Scientist: The target is a bacterial quinone-dependent protoporphyrinogen IX dehydrogenase, and the binder is a three-helix miniprotein of 78 residues.

Target sequence: MSKKILFIYSSVDGHTLKICKHMMAKNKSSATMNIHSLETVTPQDLDSNEIIVIGASIRYGNHREELYNFINKNVAVLDEKNSYFFSVNAVARKIEKRSPEVNTYIKKFKKNVRWSPKKIQVFPGKIDYPKYNFLDKHMVRLIMYFSGGPTDLSKSYEFTDWKEVDRFADEILESDIK

Starting binder: MNLSEAEALIEVLLRVVRREKAKARRDRDHGLARLYHGQEIFLEKLLALVRAQMAGGGEEVEEAFRDLIEEAEERFIR

Computed backbone of the complex, before any changes:
Amino acid sequence: MSKKILFIYSSVDGHTLKICKHMMAKNKSSATMNIHSLETVTPQDLDSNEIIVIGASIRYGNHREELYNFINKNVAVLDEKNSYFFSVNAVARKIEKRSPEVNTYIKKFKKNVRWSPKKIQVFPGKIDYPKYNFLDKHMVRLIMYFSGGPTDLSKSYEFTDWKEVDRFADEILESDIK
Amino acid sequence: MNLSEAEALIEVLLRVVRREKAKARRDRDHGLARLYHGQEIFLEKLLALVRAQMAGGGEEVEEAFRDLIEEAEERFIR
């Protein structure tokens, strides 16, 4: 029988949603896939799915408070299901920062939630200069200039390793009942 | 971009961020004001390091750059 997988995304710039849709499309024939934003998901959505995947991006150095509130309100069902978390952030473009054990945002996440997902994954996101306001654009430009990263303000730079996304998607499908 | 251009850009950004911080305080948006204050401190430190690098630099300046930029990536990059 087909597994039912629920994706829940908390996204500022649409990239977390893009990653969710990629995983859904890759394994569409192997499972029933449902997706909701953090704002639209209901308790019935949580109850009716066997696997729950929560994806979230960073803004101003933190995951959103609404994410922590949602997780902690629903921790009982999240811990009971096969559940997974992934975080999207540009710092993870550096391989040494990509491990959940050293990623600062994941350390902060773990301090703020009581949830024990089956796996925590980190994906590098993107730098999207054309969509940034003046201050954000040039702040990022300066930081990239001194770190040796990209600085062309007319371009977007996607750092996401889609092979890693594919492996995570496959791992979710192949998970055993805990 | 070179160091002289970075210096000029930082000076522009400091004027912008100070204006935005003042506006956030007038609007009683204390979270946004704290965000802008953090950006202001970063830019002030970066300006000092850029000027030190232009004046000859050295290993201590390069190390301080690395530390400051690493912190900034974690705080200000999405």

Where do they meet?

Colleague: Mainly along the target's largely hydrophobic helical stretch from Phe134 to Ser147, and at its basic Arg93, Lys94 and Lys97. All structures and outcomes here are computed, not measured. Each candidate is compared with its parent, the best design so far.

Scientist: What does leucine in place of Ile10, in the first helix, do?

Colleague: The modelled interaction is essentially unchanged. Either isomer rests against the target's Leu142, and the parent keeps isoleucine.

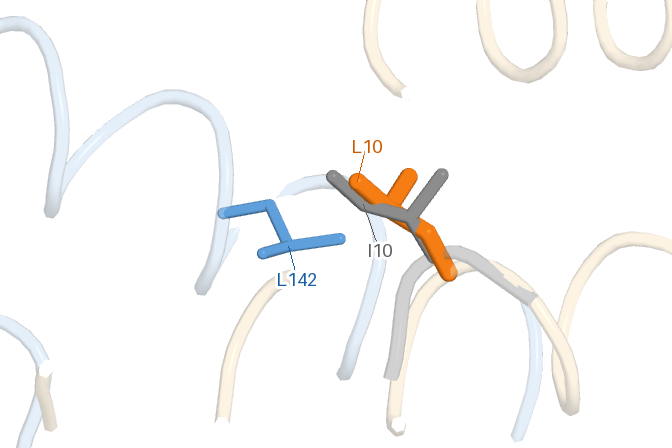
Leucine (orange) in place of Ile10 (gray), beside target Leu142 (blue). Only one of the repeated predictions is pictured each time, with dashes for its possible hydrogen bonds; some don't hold up in repeat predictions, and the text doesn't count them.

Scientist: And phenylalanine in place of Leu13, a turn further along?

Colleague: That scores below the parent. Leucine touches the target's His138, while the ring also reaches Leu135, Met139 and Leu142. Other contacts shift, with binder Leu3 and Leu9 losing target Phe146 and His138, respectively. The added bulk may disturb how the helix sits.

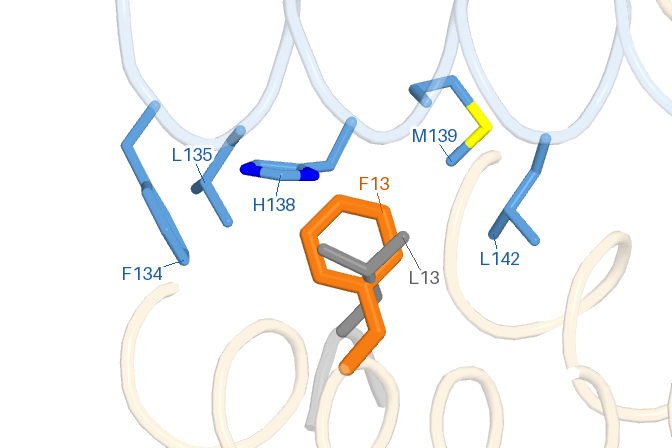
Phenylalanine in place of Leu13, with target Leu135, His138, Met139 and Leu142.

Scientist: What about aspartate in place of Glu73, in the third helix?

Colleague: The modelled interaction gets stronger, and this becomes the parent. Both acids form salt bridges with target Arg93 and Lys94 and lie against Ile143, so the contacts don't explain the gain. Perhaps the shorter side chain gives up less freedom in making those bridges.

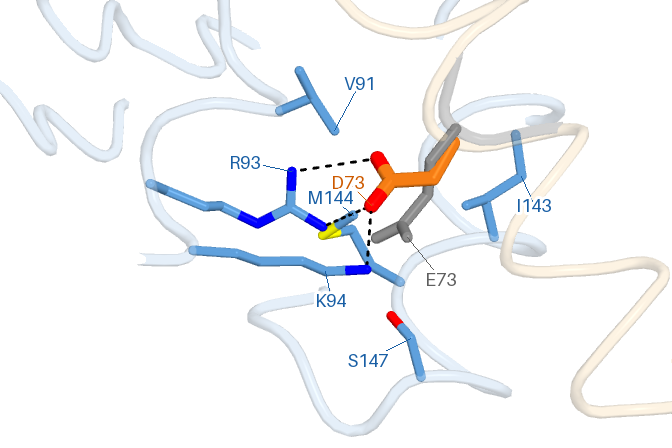
Aspartate in place of Glu73, with target Arg93, Lys94 and Ile143.

Scientist: And tyrosine in place of that Asp73?

Colleague: It scores below the parent, so aspartate stays. Tyrosine touches more of the target, including Val91, Met144 and Ser147, and hydrogen-bonds to Arg93, but both salt bridges disappear. Beside this basic patch, charge seems to matter more than coverage.

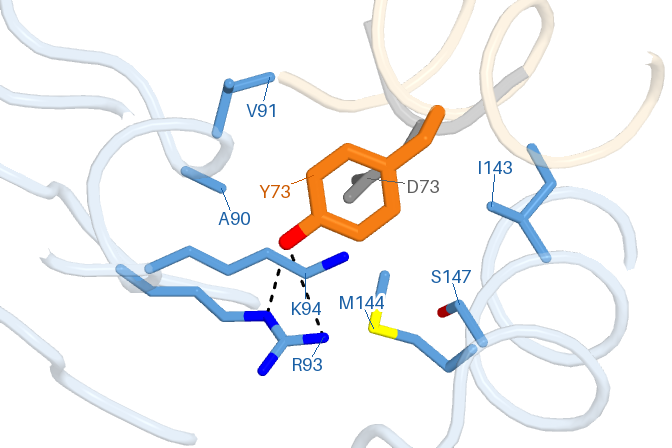
Tyrosine in place of Asp73, with target Val91, Arg93, Lys94, Met144 and Ser147.

Scientist: How does aspartate in place of Ser4 fare?

Colleague: About level with the parent, and it isn't kept. This spot early in the first helix has no lasting contact with the target in either form.

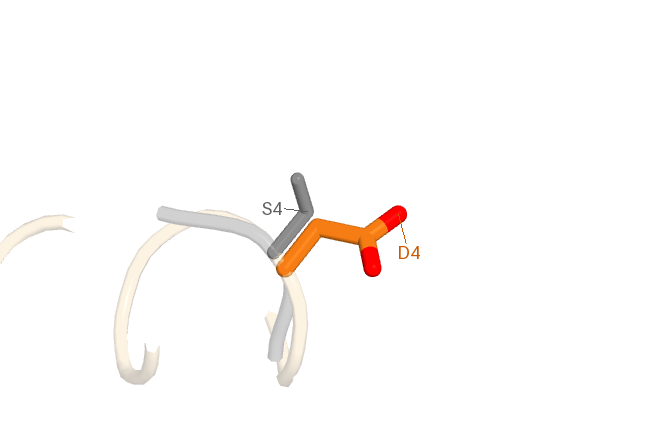
Aspartate in place of Ser4, with no target residue close enough to draw.

Scientist: Valine in place of Phe76, in the binder's tail?

Colleague: The modelled interaction gets much weaker. The ring lies against target Met139, whereas valine meets Ile143. Binder Ile77 also loses target Val140 and Ile143, and binder Leu35 loses target Tyr60, suggesting that phenylalanine helps position the surrounding interface.

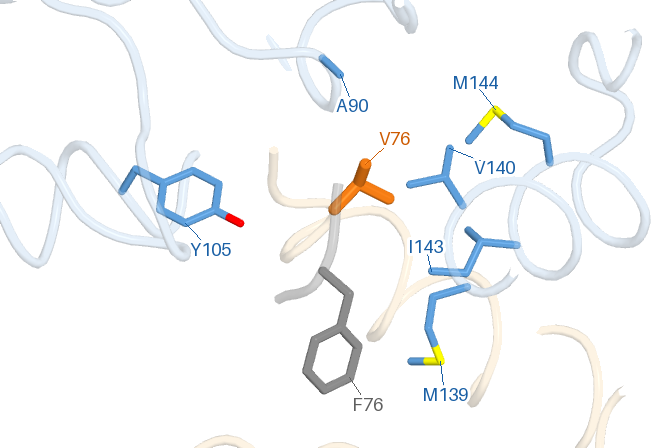
Valine in place of Phe76, with target Met139, Val140 and Ile143.

Scientist: What happens with serine in place of Glu74, in the third helix?

Colleague: This candidate scores below the parent. The backbone hydrogen bond to target Tyr105 survives, but a neutral serine cannot keep the salt bridge to Lys97, which probably accounts for the drop.

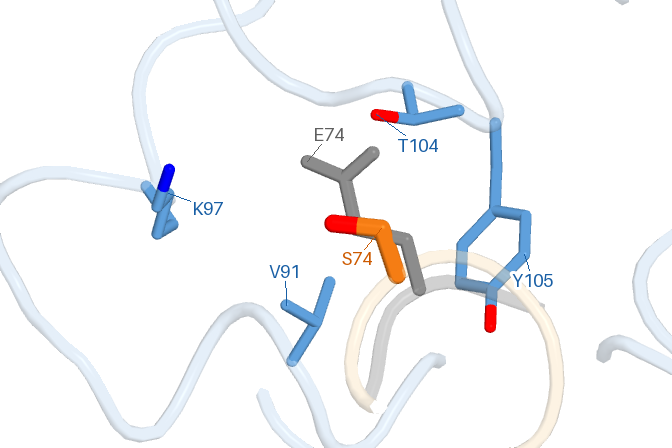
Serine in place of Glu74, with target Lys97, Thr104 and Tyr105.

Scientist: Phenylalanine in place of Leu3, in the first helix?

Colleague: The prediction hardly moves, so leucine remains. Both hydrophobic side chains meet target Phe146, and the ring finds no additional partner.

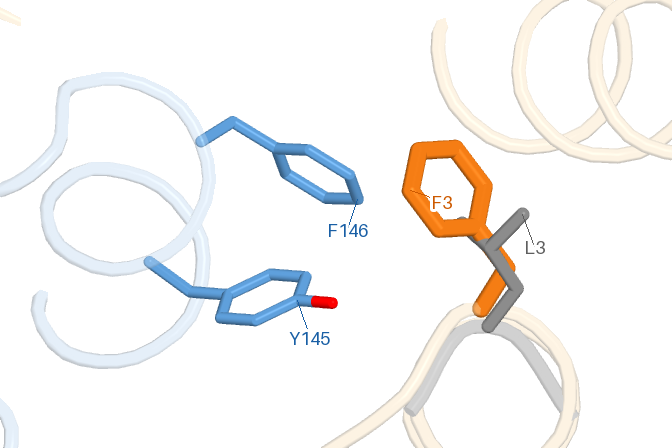
Phenylalanine in place of Leu3, near target Tyr145 and Phe146.

Scientist: And lysine in place of Arg75, where the third helix ends?

Colleague: It scores about the same, and arginine stays. Arginine only grazes target Tyr60 and Gly61. With lysine, a hydrogen bond forms between its backbone and that of Gly61, with no evident benefit.

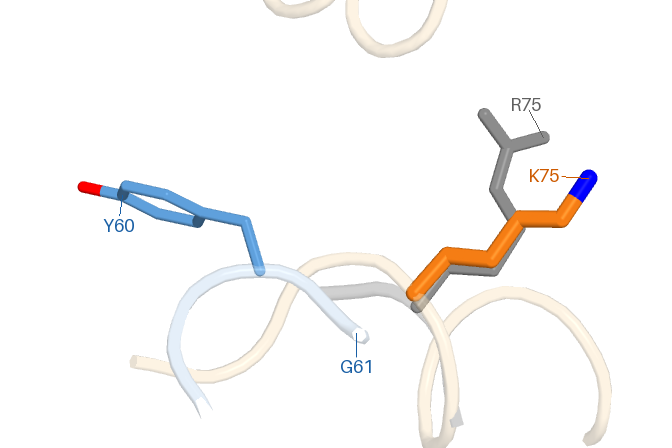
Lysine in place of Arg75, near target Tyr60 and Gly61.

Scientist: What about serine in place of Phe76?

Colleague: The modelled interaction gets weaker. The ring's contact with target Met139 goes, and serine merely brushes Val140 and Ile143. Binder Ile77 again loses target Val140. Both replacements suggest a need for a large hydrophobic residue, though the contacts don't settle why valine costs more.

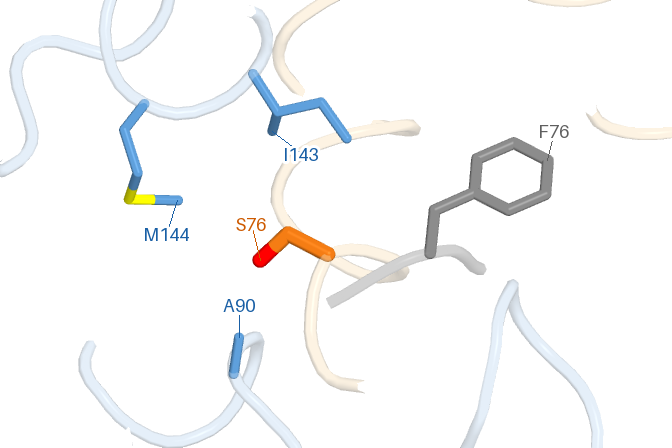
Serine in place of Phe76, with the old binder overlaid on the new pose, near target Ala90, Ile143 and Met144.

Scientist: Isoleucine in place of Phe65, in the third helix?

Colleague: That scores above the parent and is carried forward. Both residues touch target Phe146, and a few contacts vanish elsewhere, including binder Met1's backbone hydrogen bond to target Tyr145. The smaller side chain may fit more comfortably, but the contacts offer no clear explanation.

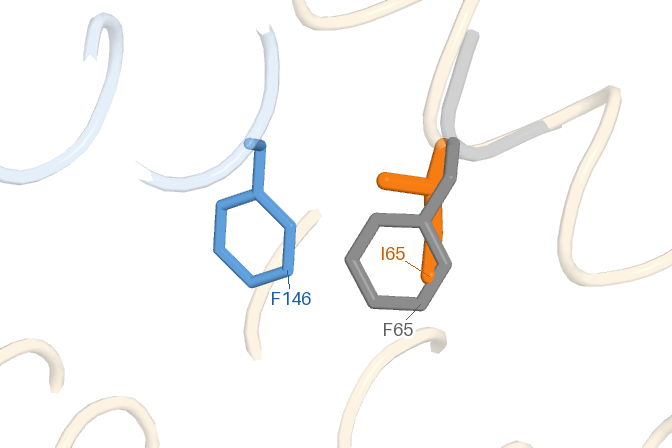
Isoleucine in place of Phe65, beside target Phe146.

Scientist: How about proline in place of Ala72, in the same helix?

Colleague: It scores far below the parent. Alanine sits against target Ile143, while proline meets Thr104 and Tyr105 instead. Binder Asp73 loses its bridge to target Arg93, and the second helix loses some packing. Proline lacks the amide hydrogen that helical bonding needs, so it probably distorts this segment.

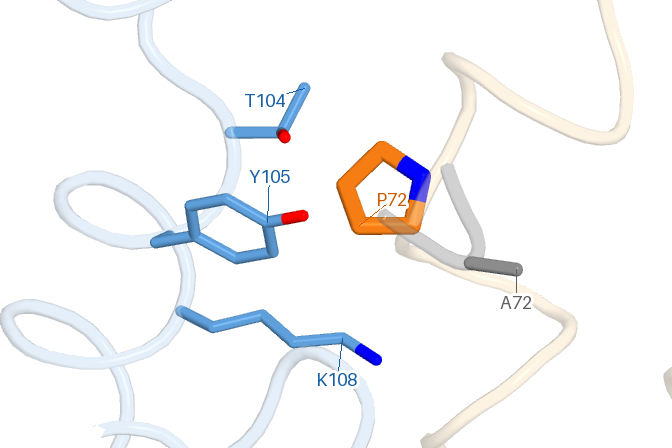
Proline in place of Ala72, with the old binder overlaid on the new pose, near target Thr104, Tyr105 and Lys108.

Scientist: And proline in place of Arg78, at the C-terminus?

Colleague: The modelled interaction gets stronger, making this the new parent. Arginine forms a salt bridge with target Asp136 but sits near the positive Arg59. Proline gives up that bridge, keeps the packing against Tyr60, Tyr132 and Asp136, and adds Val140. Relief of charge repulsion plausibly helps, and in this loop there is no helix to break.

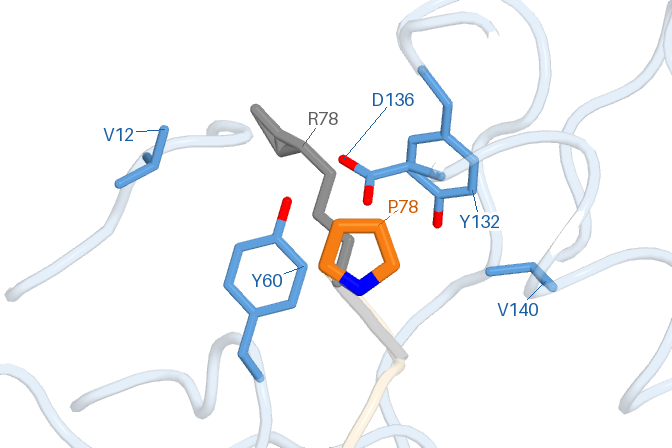
Proline in place of Arg78, with target Tyr60, Tyr132, Asp136 and Val140.

Scientist: What does glutamate in place of Ile10 do?

Colleague: It scores level with the parent and isn't adopted. Like isoleucine, it leans on target Leu142, presumably through the nonpolar part of its side chain.

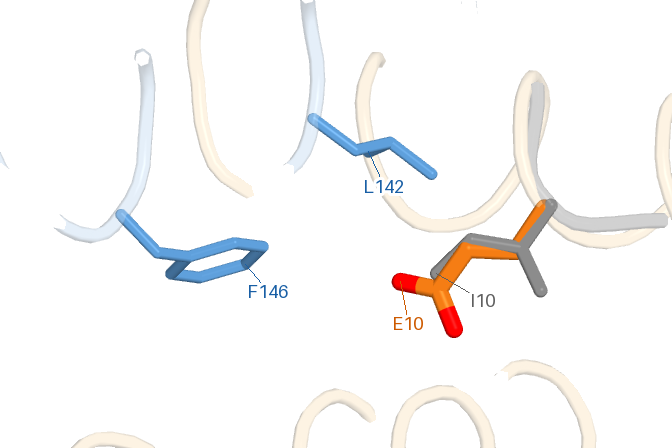
Glutamate in place of Ile10, near target Leu142 and Phe146.

Scientist: Leucine in place of Met1, at the N-terminus?

Colleague: The modelled interaction holds steady, so methionine stays. The two are similarly hydrophobic, and each lies against target Arg141 and Tyr145.

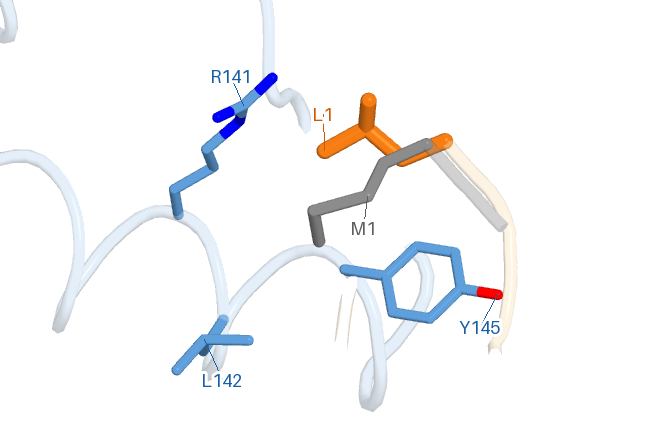
Leucine in place of Met1, with target Arg141, Leu142 and Tyr145.

Scientist: And arginine in place of Ala6, in the first helix?

Colleague: There is no appreciable predicted change, and alanine remains. Both touch target Phe146. Binder Leu3 and Leu13 lose contacts while Leu46 and Glu70 gain some, changes that may cancel out.

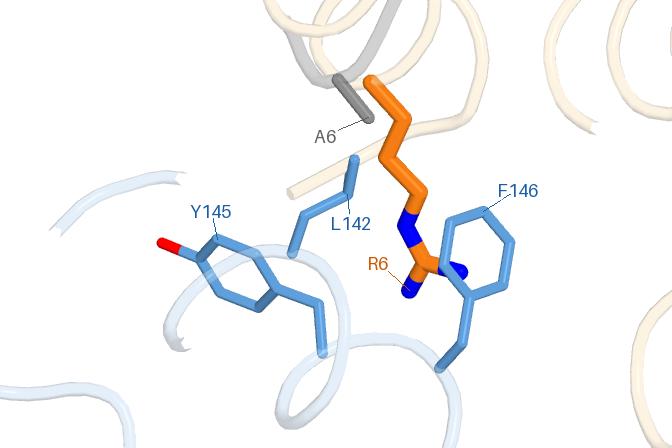
Arginine in place of Ala6, with target Leu142, Tyr145 and Phe146.

Scientist: Which design comes out best overall?

Colleague: The one with three mutations: isoleucine in place of Phe65, aspartate in place of Glu73 and proline in place of Arg78. It scores far above the start, and its interface is predicted with confidence.

Final binder: MNLSEAEALIEVLLRVVRREKAKARRDRDHGLARLYHGQEIFLEKLLALVRAQMAGGGEEVEEAIRDLIEEADERFIP

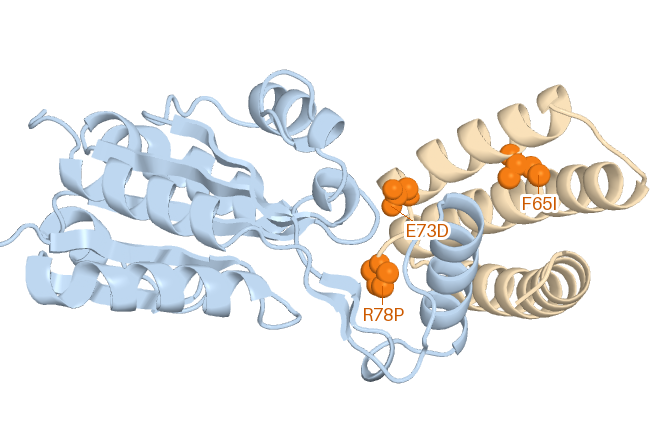
The final complex, with the target pale blue, the binder pale orange, and binder Ile65, Asp73 and Pro78 as orange spheres.

Scientist: So what does this target want from a binder?

Colleague: The predictions favor hydrophobic cover for its helical stretch, with binder Ile65 on target Phe146, binder Ala72 on target Ile143 and the binder's large Phe76 on target Met139. They also favor acids facing the basic patch: a short Asp73 for target Arg93 and Lys94, and Glu74 for target Lys97. At the binder's tip, near target Arg59, neutral proline is preferred to arginine.

Binder positions 1, 3, 4, 6, 10 and 75 tolerate the mutations tried. The predictions argue against phenylalanine at 13, removing the charge at 73 or 74, shrinking Phe76, or putting proline inside the helix at 72.